# Interface substitutions in a minibinder for a phage gp6-like head-tail connector protein

The starting design is a 64-residue minibinder that lays two helices and their connecting loop against a largely helical surface of its target, a phage gp6-like head-tail connector protein.

Target sequence: MPSVTADQIRKRLGLTAADISDEDVLAFRDEAAAWLSEEIDKTLNAEDCTEAEANAIRNLAAIYCYCKVSGGSAVGLDFSVGDLRVSPNAGKQLEFLKGQVERFIARHKRFGIIFSEAP

Starting design: DDEFDSFIEFLFRLALRTKSIKLLKNLLRFLQRRAREKGYPSSRRYRRYIKRVKRKLRRMERES

This is the structural model for those sequences.
Amino acid sequence: MPSVTADQIRKRLGLTAADISDEDVLAFRDEAAAWLSEEIDKTLNAEDCTEAEANAIRNLAAIYCYCKVSGGSAVGLDFSVGDLRVSPNAGKQLEFLKGQVERFIARHKRFGIIFSEAP
Amino acid sequence: DDEFDSFIEFLFRLALRTKSIKLLKNLLRFLQRRAREKGYPSSRRYRRYIKRVKRKLRRMERES
């Protein structure tokens, strides 16, 4: 049974519990599921979903977590760190996660969404 | 050139449909900071999106 956990989400971008609490991560998880549900016109349950759905929710929630953590830092870019922010590849990581979310949406929004009576 | 980062556009789409005031505030703060770093504030596309997001946030706060 695929279930999206806070640790799974943090690991997508190398965040730790010191960077963001379980409460905040799981709130972002549920927001990600809700947003994706509207995009593909299907109710997603982060605690009982397909592997493809779980992956999309994890990736989008991780983006939300990154925006919160990095948005709290001042100009000095003293992002503490799960290392992504001192890495020259942080932008590429985010683009990869976005691309995976967009690919999921494209696959599930087309004819399959319209013609499918079952998820 | 309007190097309107596709990641930034994606975040705007997220912000415009969320029902969470907390998430919307976080995204708006991030978007405004990133736009300053990238020099986007003169972009008409950016200003249009920011205006819509701010208007949405005010509406949601009145309703909560």

Binder helix 1 sets F7, F10, L11 and L14 against a hydrophobic surface that includes target W35, L60, I63, Y64, C67 and L94. Helix 2 runs from target D24 and F28 toward S70 and G71, and the loop passes target E31. All structures and outcomes described here come from computation, not measurement. Each variant is made from, and compared with, the best design so far.

## The paired helices

The first variant combines L11M and F30L. Binder L11 rests on target C67, and F30 covers target Y66, C67 and S70. The variant ranks lower than the starting design. M11 additionally reaches target Y64, but L30 misses Y66, and the hydrogen bond from binder T18 to target E31 disappears. Reduced coverage by the smaller leucine may contribute, although the two effects cannot be separated.

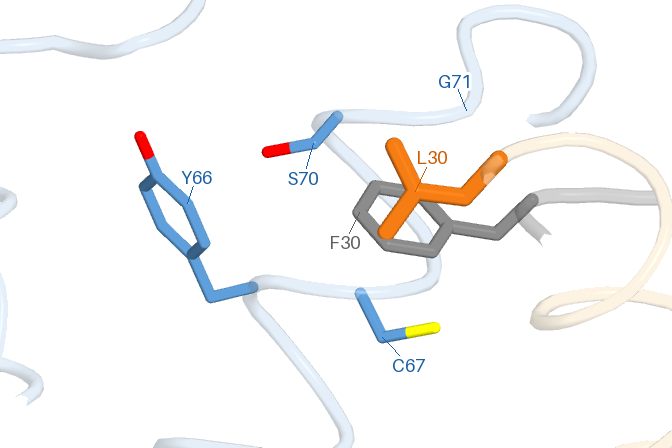
F30L beside target Y66, C67 and S70, with the old side chain in gray, the new one in orange and target residues in blue. Each close-up shows one of several predicted models, with close polar atoms joined by dashes; the text follows the consensus of the predictions, so the two can differ.

L14Y replaces a leucine lying against target W35, L60 and Y64, while R33V replaces an arginine hydrogen-bonded to the backbone of target S70. The pair is predicted to weaken binding greatly. No reliable bound arrangement emerges. One possibility is that tyrosine, longer and polar at its tip, fits poorly between the target's aromatic rings.

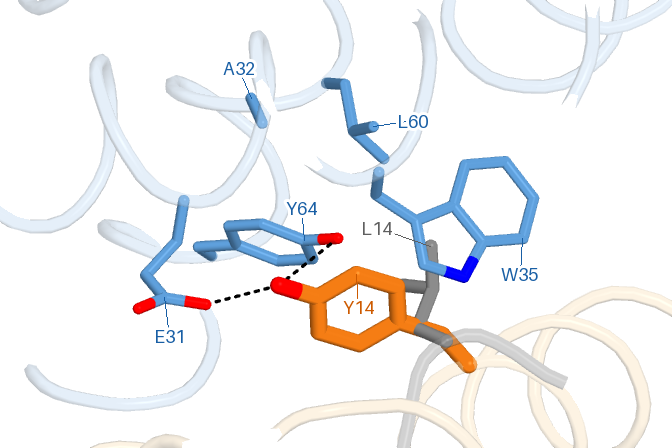
L14Y among target W35, L60 and Y64.

The next variant carries F10L and L23F. Binder F10 spans target L60, K98, V101 and E102, and L23 sits against target F28, E31 and Y64. This exchange is far inferior by the score, and the binder cannot be placed with confidence. Both sites remain hydrophobic, which suggests that size and shape matter at one or both.

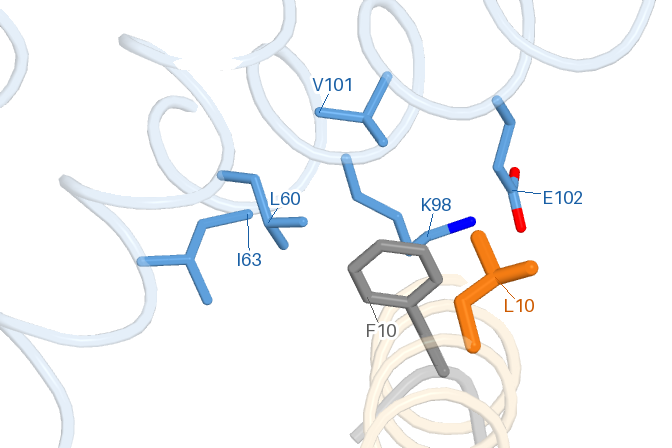
F10L, overlaid on the earlier pose, with target L60, K98, V101 and E102.

R17I is paired with L23M. Binder R17 lies along target W35 and forms salt bridges with E38 and E39, while L23 occupies the site at target F28, E31 and Y64. The variant ranks far lower, with no dependable pose. Isoleucine cannot pair with the glutamates, a plausible cost, and flexible methionine may also fit less well than leucine.

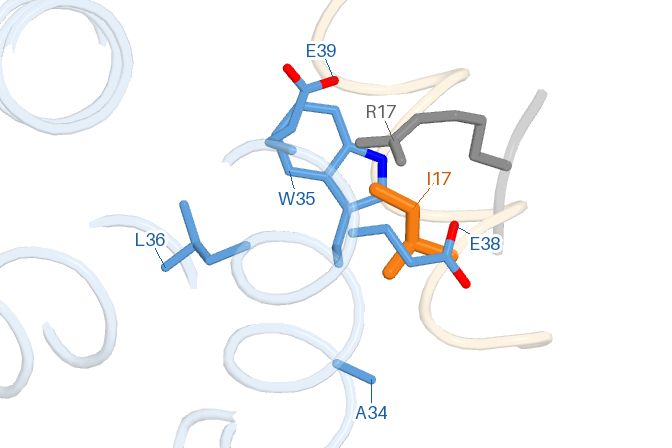
R17I, superimposed on the earlier pose, near target W35, E38 and E39.

R17N and L23N put asparagine at the same positions, one facing target W35 and its neighboring glutamates, the other target F28, E31 and Y64. The combination is computed to be strongly unfavorable, and its placement is uncertain. Asparagine probably lacks the reach and charge for the first site and is too polar for the second.

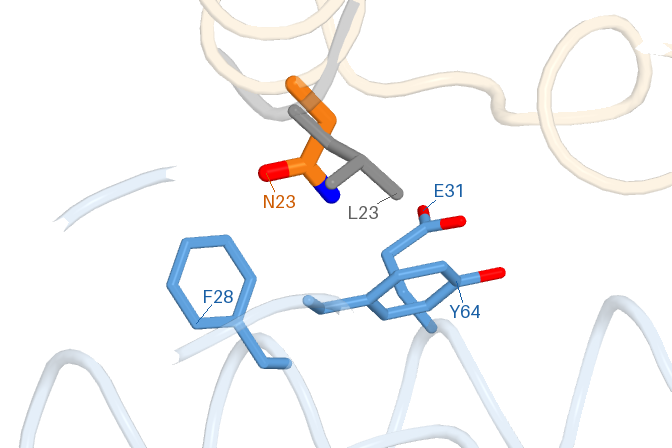
L23N, laid onto the earlier pose, with target F28, E31 and Y64.

## The connecting loop and helix 2

S20Q alters a loop residue touching target E31, and F30S replaces the ring over target Y66, C67 and S70. Predicted binding diminishes sharply. Without a trustworthy model of the complex, the cause can only be inferred, but serine offers little of phenylalanine's nonpolar surface.

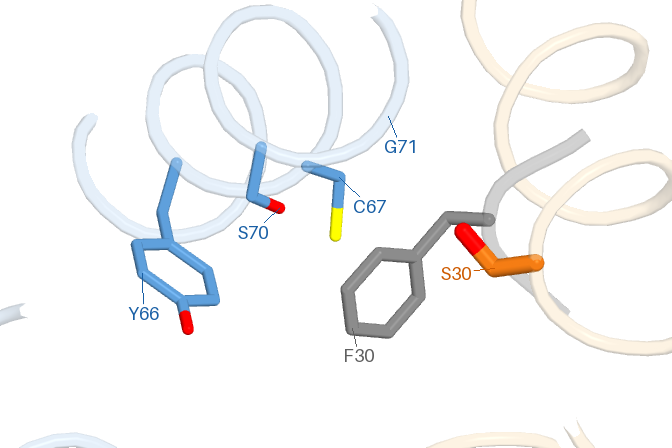
F30S, overlaid on the earlier pose, beside target Y66, C67 and S70.

T18V and N26H come next. Binder T18 hydrogen-bonds to target E31, and N26 leans on target K68. This variant ranks higher than the starting design, and both substitutions are carried forward. V18 now packs against target E31, which gains a hydrogen bond from the backbone of binder K19. H26 keeps target K68 and also reaches F28. The rearranged loop contacts or the broader histidine ring could account for the gain, but neither substitution is tested alone.

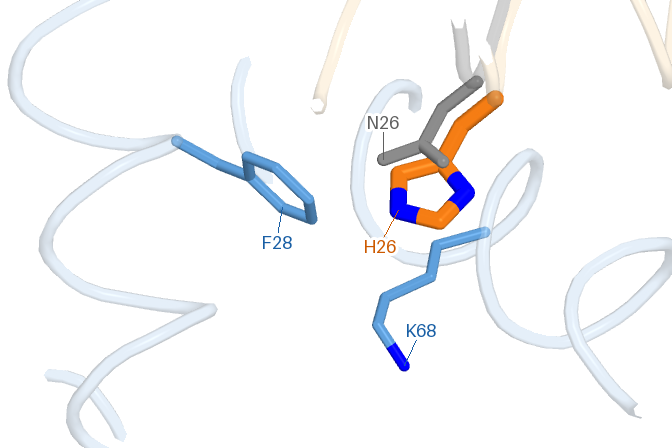
N26H with target F28 and K68.

K19R is combined with P41V. Binder K19 forms a backbone hydrogen bond to target E31 and a salt bridge with target E38, whereas P41, in a later loop, has no persistent target contact. The pair is predicted to strengthen binding, and the variant becomes the best design so far. R19 preserves the lysine's interactions, and V41 likewise makes no lasting contact. Elsewhere, binder R17 adds packing against target E38, and binder R33 pairs with target D78. Arginine may suit the acidic patch better, or valine may act indirectly; contacts at the substituted positions do not explain the gain.

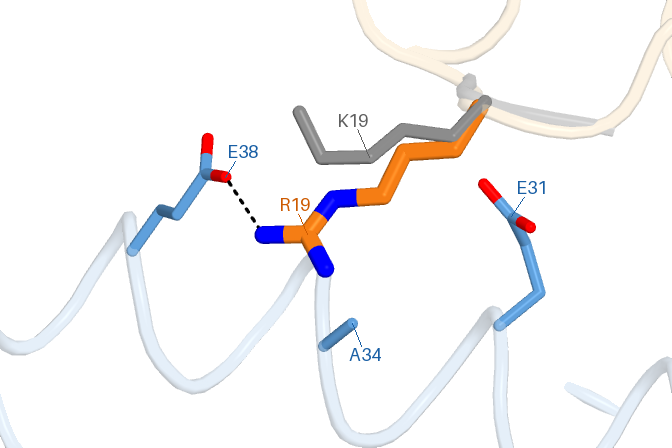
K19R near target E31, A34 and E38.

## The hydrophobic face and the edge at target G71

F7L and L14V both lie in helix 1. Binder F7 contacts target I63, L94 and K98, and L14 contacts target W35, L60 and Y64. The variant ranks far below the best design so far. The binder shifts, leaving L7 against target L94 and E95 and V14 against only Y64, while binder R29 loses its packing on target G71. The smaller side chains probably underfill the hydrophobic surface that seats this helix.

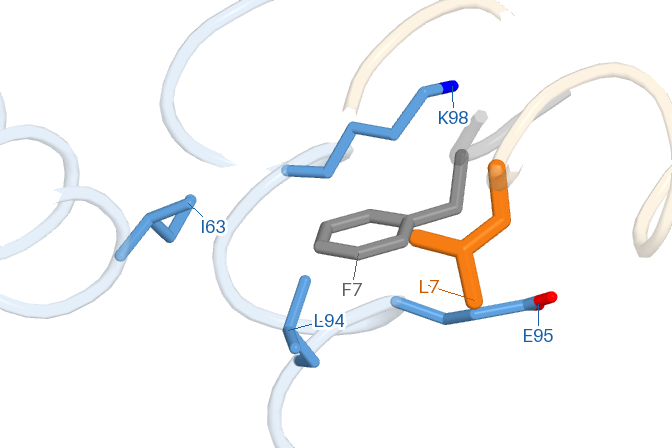
F7L among target I63, L94, E95 and K98.

In helix 2, H26R changes the residue resting on target K68. It comes with R29S, at an arginine that lies over target G71 and G72 and hydrogen-bonds to the G71 backbone. Together they are computed to be highly unfavorable, and no convincing pose is found. Serine is likely too short to reach the glycines, though the longer side chain at position 26 may share responsibility.

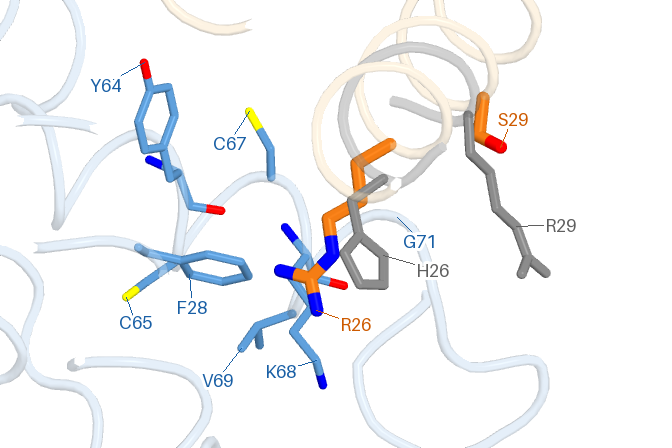
H26R and R29S, superimposed on the earlier pose, with target F28, K68 and G71.

L23I moves the side-chain branch of the leucine facing target F28, E31 and Y64, and R29Y replaces the arginine at target G71 and G72. By the score, the result is far inferior. I23 retains the same partners, but Y29 only grazes target G71, and binder R33 loses its links to target S70 and D78. This pattern points toward disruption around position 29, without excluding a cost from isoleucine, which favors helices less than leucine does.

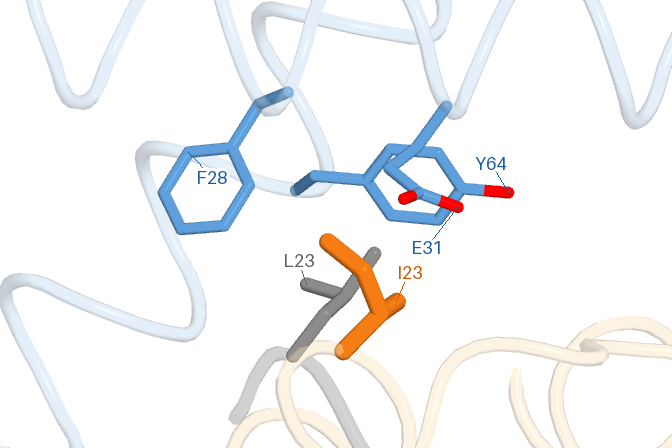
L23I against target F28, E31 and Y64.

Another variant joins F10A to R33S. Binder F10 covers target L60, K98, V101 and E102, while R33 engages the target's S70 backbone and D78 carboxylate. Binding is predicted to weaken greatly. A10 touches only target K98, S33 has no stable partner, and binder L14 loses target Y64. The space vacated by the phenyl ring is a likely contributor, since a methyl group cannot span this site.

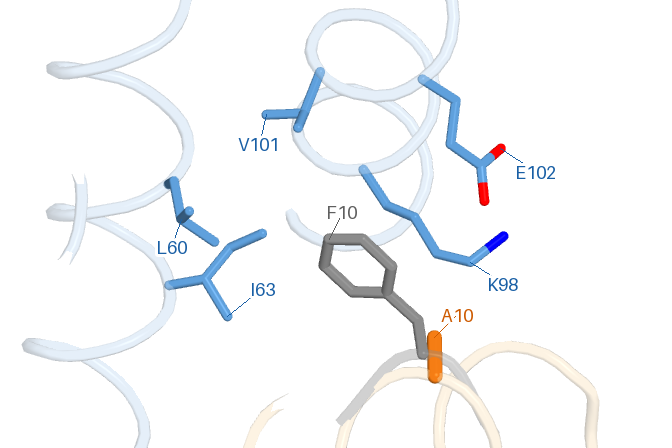
F10A with target L60, K98, V101 and E102.

L11F replaces the leucine on target C67, and R33L replaces the arginine linked to target S70 and D78. The variant ranks lower. F11 extends to target I63 and L94 while keeping C67, but neighboring binder F10 loses target L60, and L33 merely brushes target A74. The added ring may disturb existing packing, or its benefit may fail to offset the lost polar interactions.

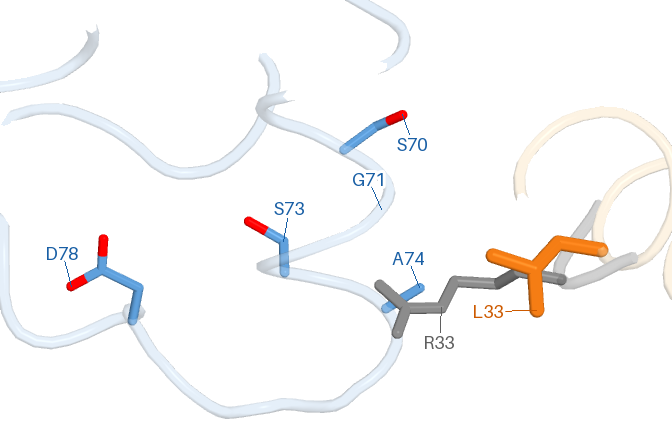
R33L near target S70, A74 and D78.

R33E reverses the charge facing target S70 and D78, and R34H changes an adjacent binder residue with no regular target contact. The ranking is essentially unchanged, and neither substitution is retained. E33 rests on target G72, binder E37 gains a hydrogen bond to the target A74 backbone, and binder S20 engages target E31. These interactions may compensate for those of R33, which appears replaceable in this setting.

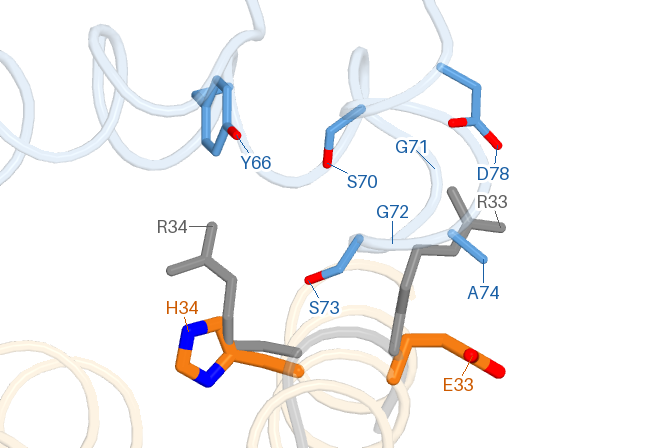
R33E and R34H beside target S70, G72, A74 and D78.

## Helix 1 and the adjoining loop

R17N is now combined with V18H. Binder R17 packs along target W35, E38 and E39 and pairs with the glutamates, while V18 touches target E31. The substitutions are predicted to diminish binding substantially. H18 contacts target W35 and hydrogen-bonds to Y64, but N17 scarcely reaches W35, and the backbone of binder R19 releases target E31. The histidine's new interactions apparently cannot replace the network around the acidic patch.

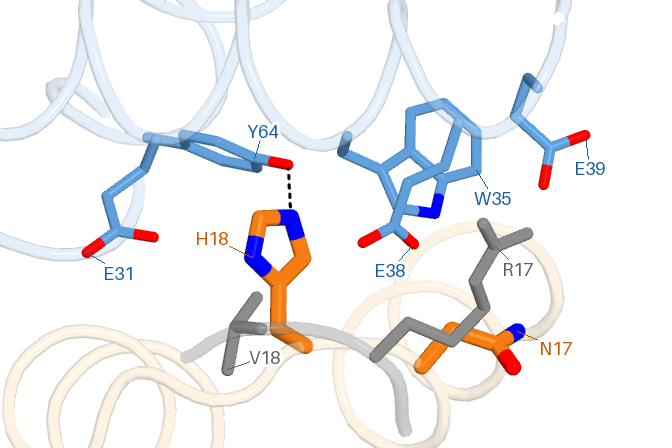
R17N and V18H with target E31, W35, E38, E39 and Y64.

L14V and R17K each preserve chemical class. Binder L14 sits among target W35, L60 and Y64, and R17 extends across target W35 to E38 and E39. The variant is far inferior by the score and adopts a different pose. V14 meets target I63, Y64 and C67, while K17 pairs with target E31 and lies on Y64. Hydrophobicity and positive charge alone therefore seem insufficient to hold this end of the helix at target W35.

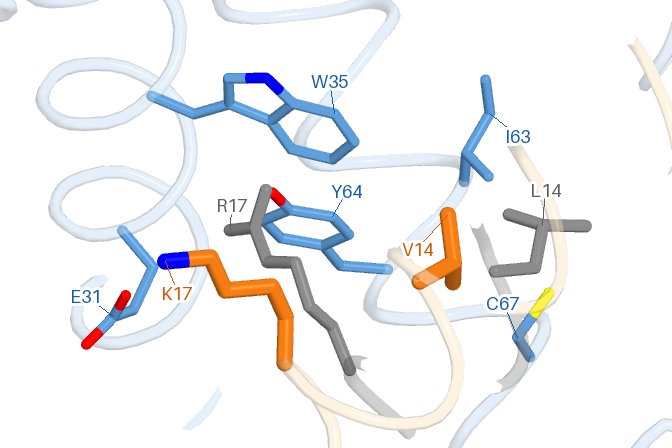
R17K and L14V near target E31, I63, Y64 and C67, with the old binder laid onto the new pose.

V18M changes the loop residue against target E31, and K22H changes the helix 2 lysine that pairs with target D24. The computed effect is strongly unfavorable. The pose shifts, M18 makes only glancing contact with target Y64, and H22 has no consistent partner. Binder L23 also loses target Y64, and binder R33 loses target D78. Histidine, mostly uncharged at neutral pH, is probably a poor substitute in the salt bridge, and the longer methionine may help displace the loop.

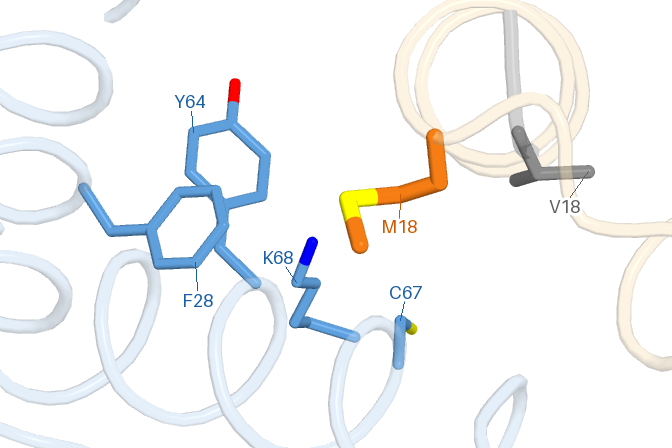
V18M near target F28, Y64, C67 and K68, with the old binder superimposed on the new pose.

F10L and L11G alter adjacent helix 1 residues, the first lying on target L60, K98, V101 and E102 and the second on target C67. This variant ranks far lower and yields no reliable complex. Reduced hydrophobic bulk is a plausible cause, compounded by glycine's tendency to destabilize helices.

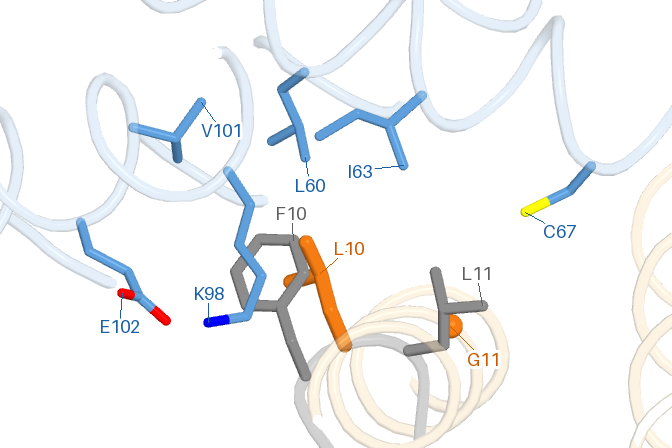
F10L and L11G with target L60, C67, K98, V101 and E102.

## The complete interface

The best design overall carries T18V, K19R, N26H and P41V. It ranks far higher than the starting design, and its interface is predicted with confidence.

Final design: DDEFDSFIEFLFRLALRVRSIKLLKHLLRFLQRRAREKGYVSSRRYRRYIKRVKRKLRRMERES

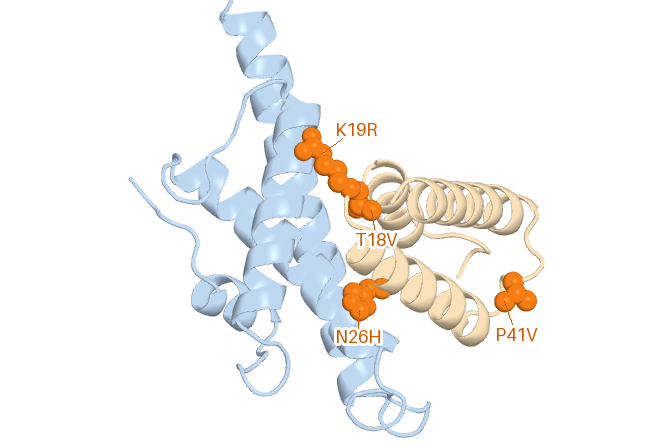
The final complex, with the target in pale blue, the binder in pale orange and side chains that differ from the start as orange spheres.

The predictions favor a closely fitted hydrophobic center: phenylalanines at binder positions 7, 10 and 30 and leucines at 11, 14 and 23, covering the target from F28 and W35 through L60, Y64 and C67 to L94 and V101. Binder L27 also touches target C67 but is never varied. Because all substitutions come in pairs, preferences at individual positions remain inferences.

Around this center, the predictions favor long basic side chains, with binder R17 at target E38 and E39, R19 at target E38, K22 at target D24, and R29 at the target G71 backbone. A compact valine at binder position 18 and a histidine at 26 are favored together. Position 33 appears more adaptable when other contacts compensate. Binder D5 remains near the like-charged target E95, and the effect of changing it is untested.

The changes to avoid, by these predictions, are shrinking the central hydrophobic residues, making them polar, and removing the reach or charge of binder positions 17, 22 and 29. Variants with larger rings at 11, 14 or 23, or bulkier residues at 18, also rank lower. Even conservative substitutions can move the binder in the models, so this target appears to require the right side-chain shape as well as the right chemistry.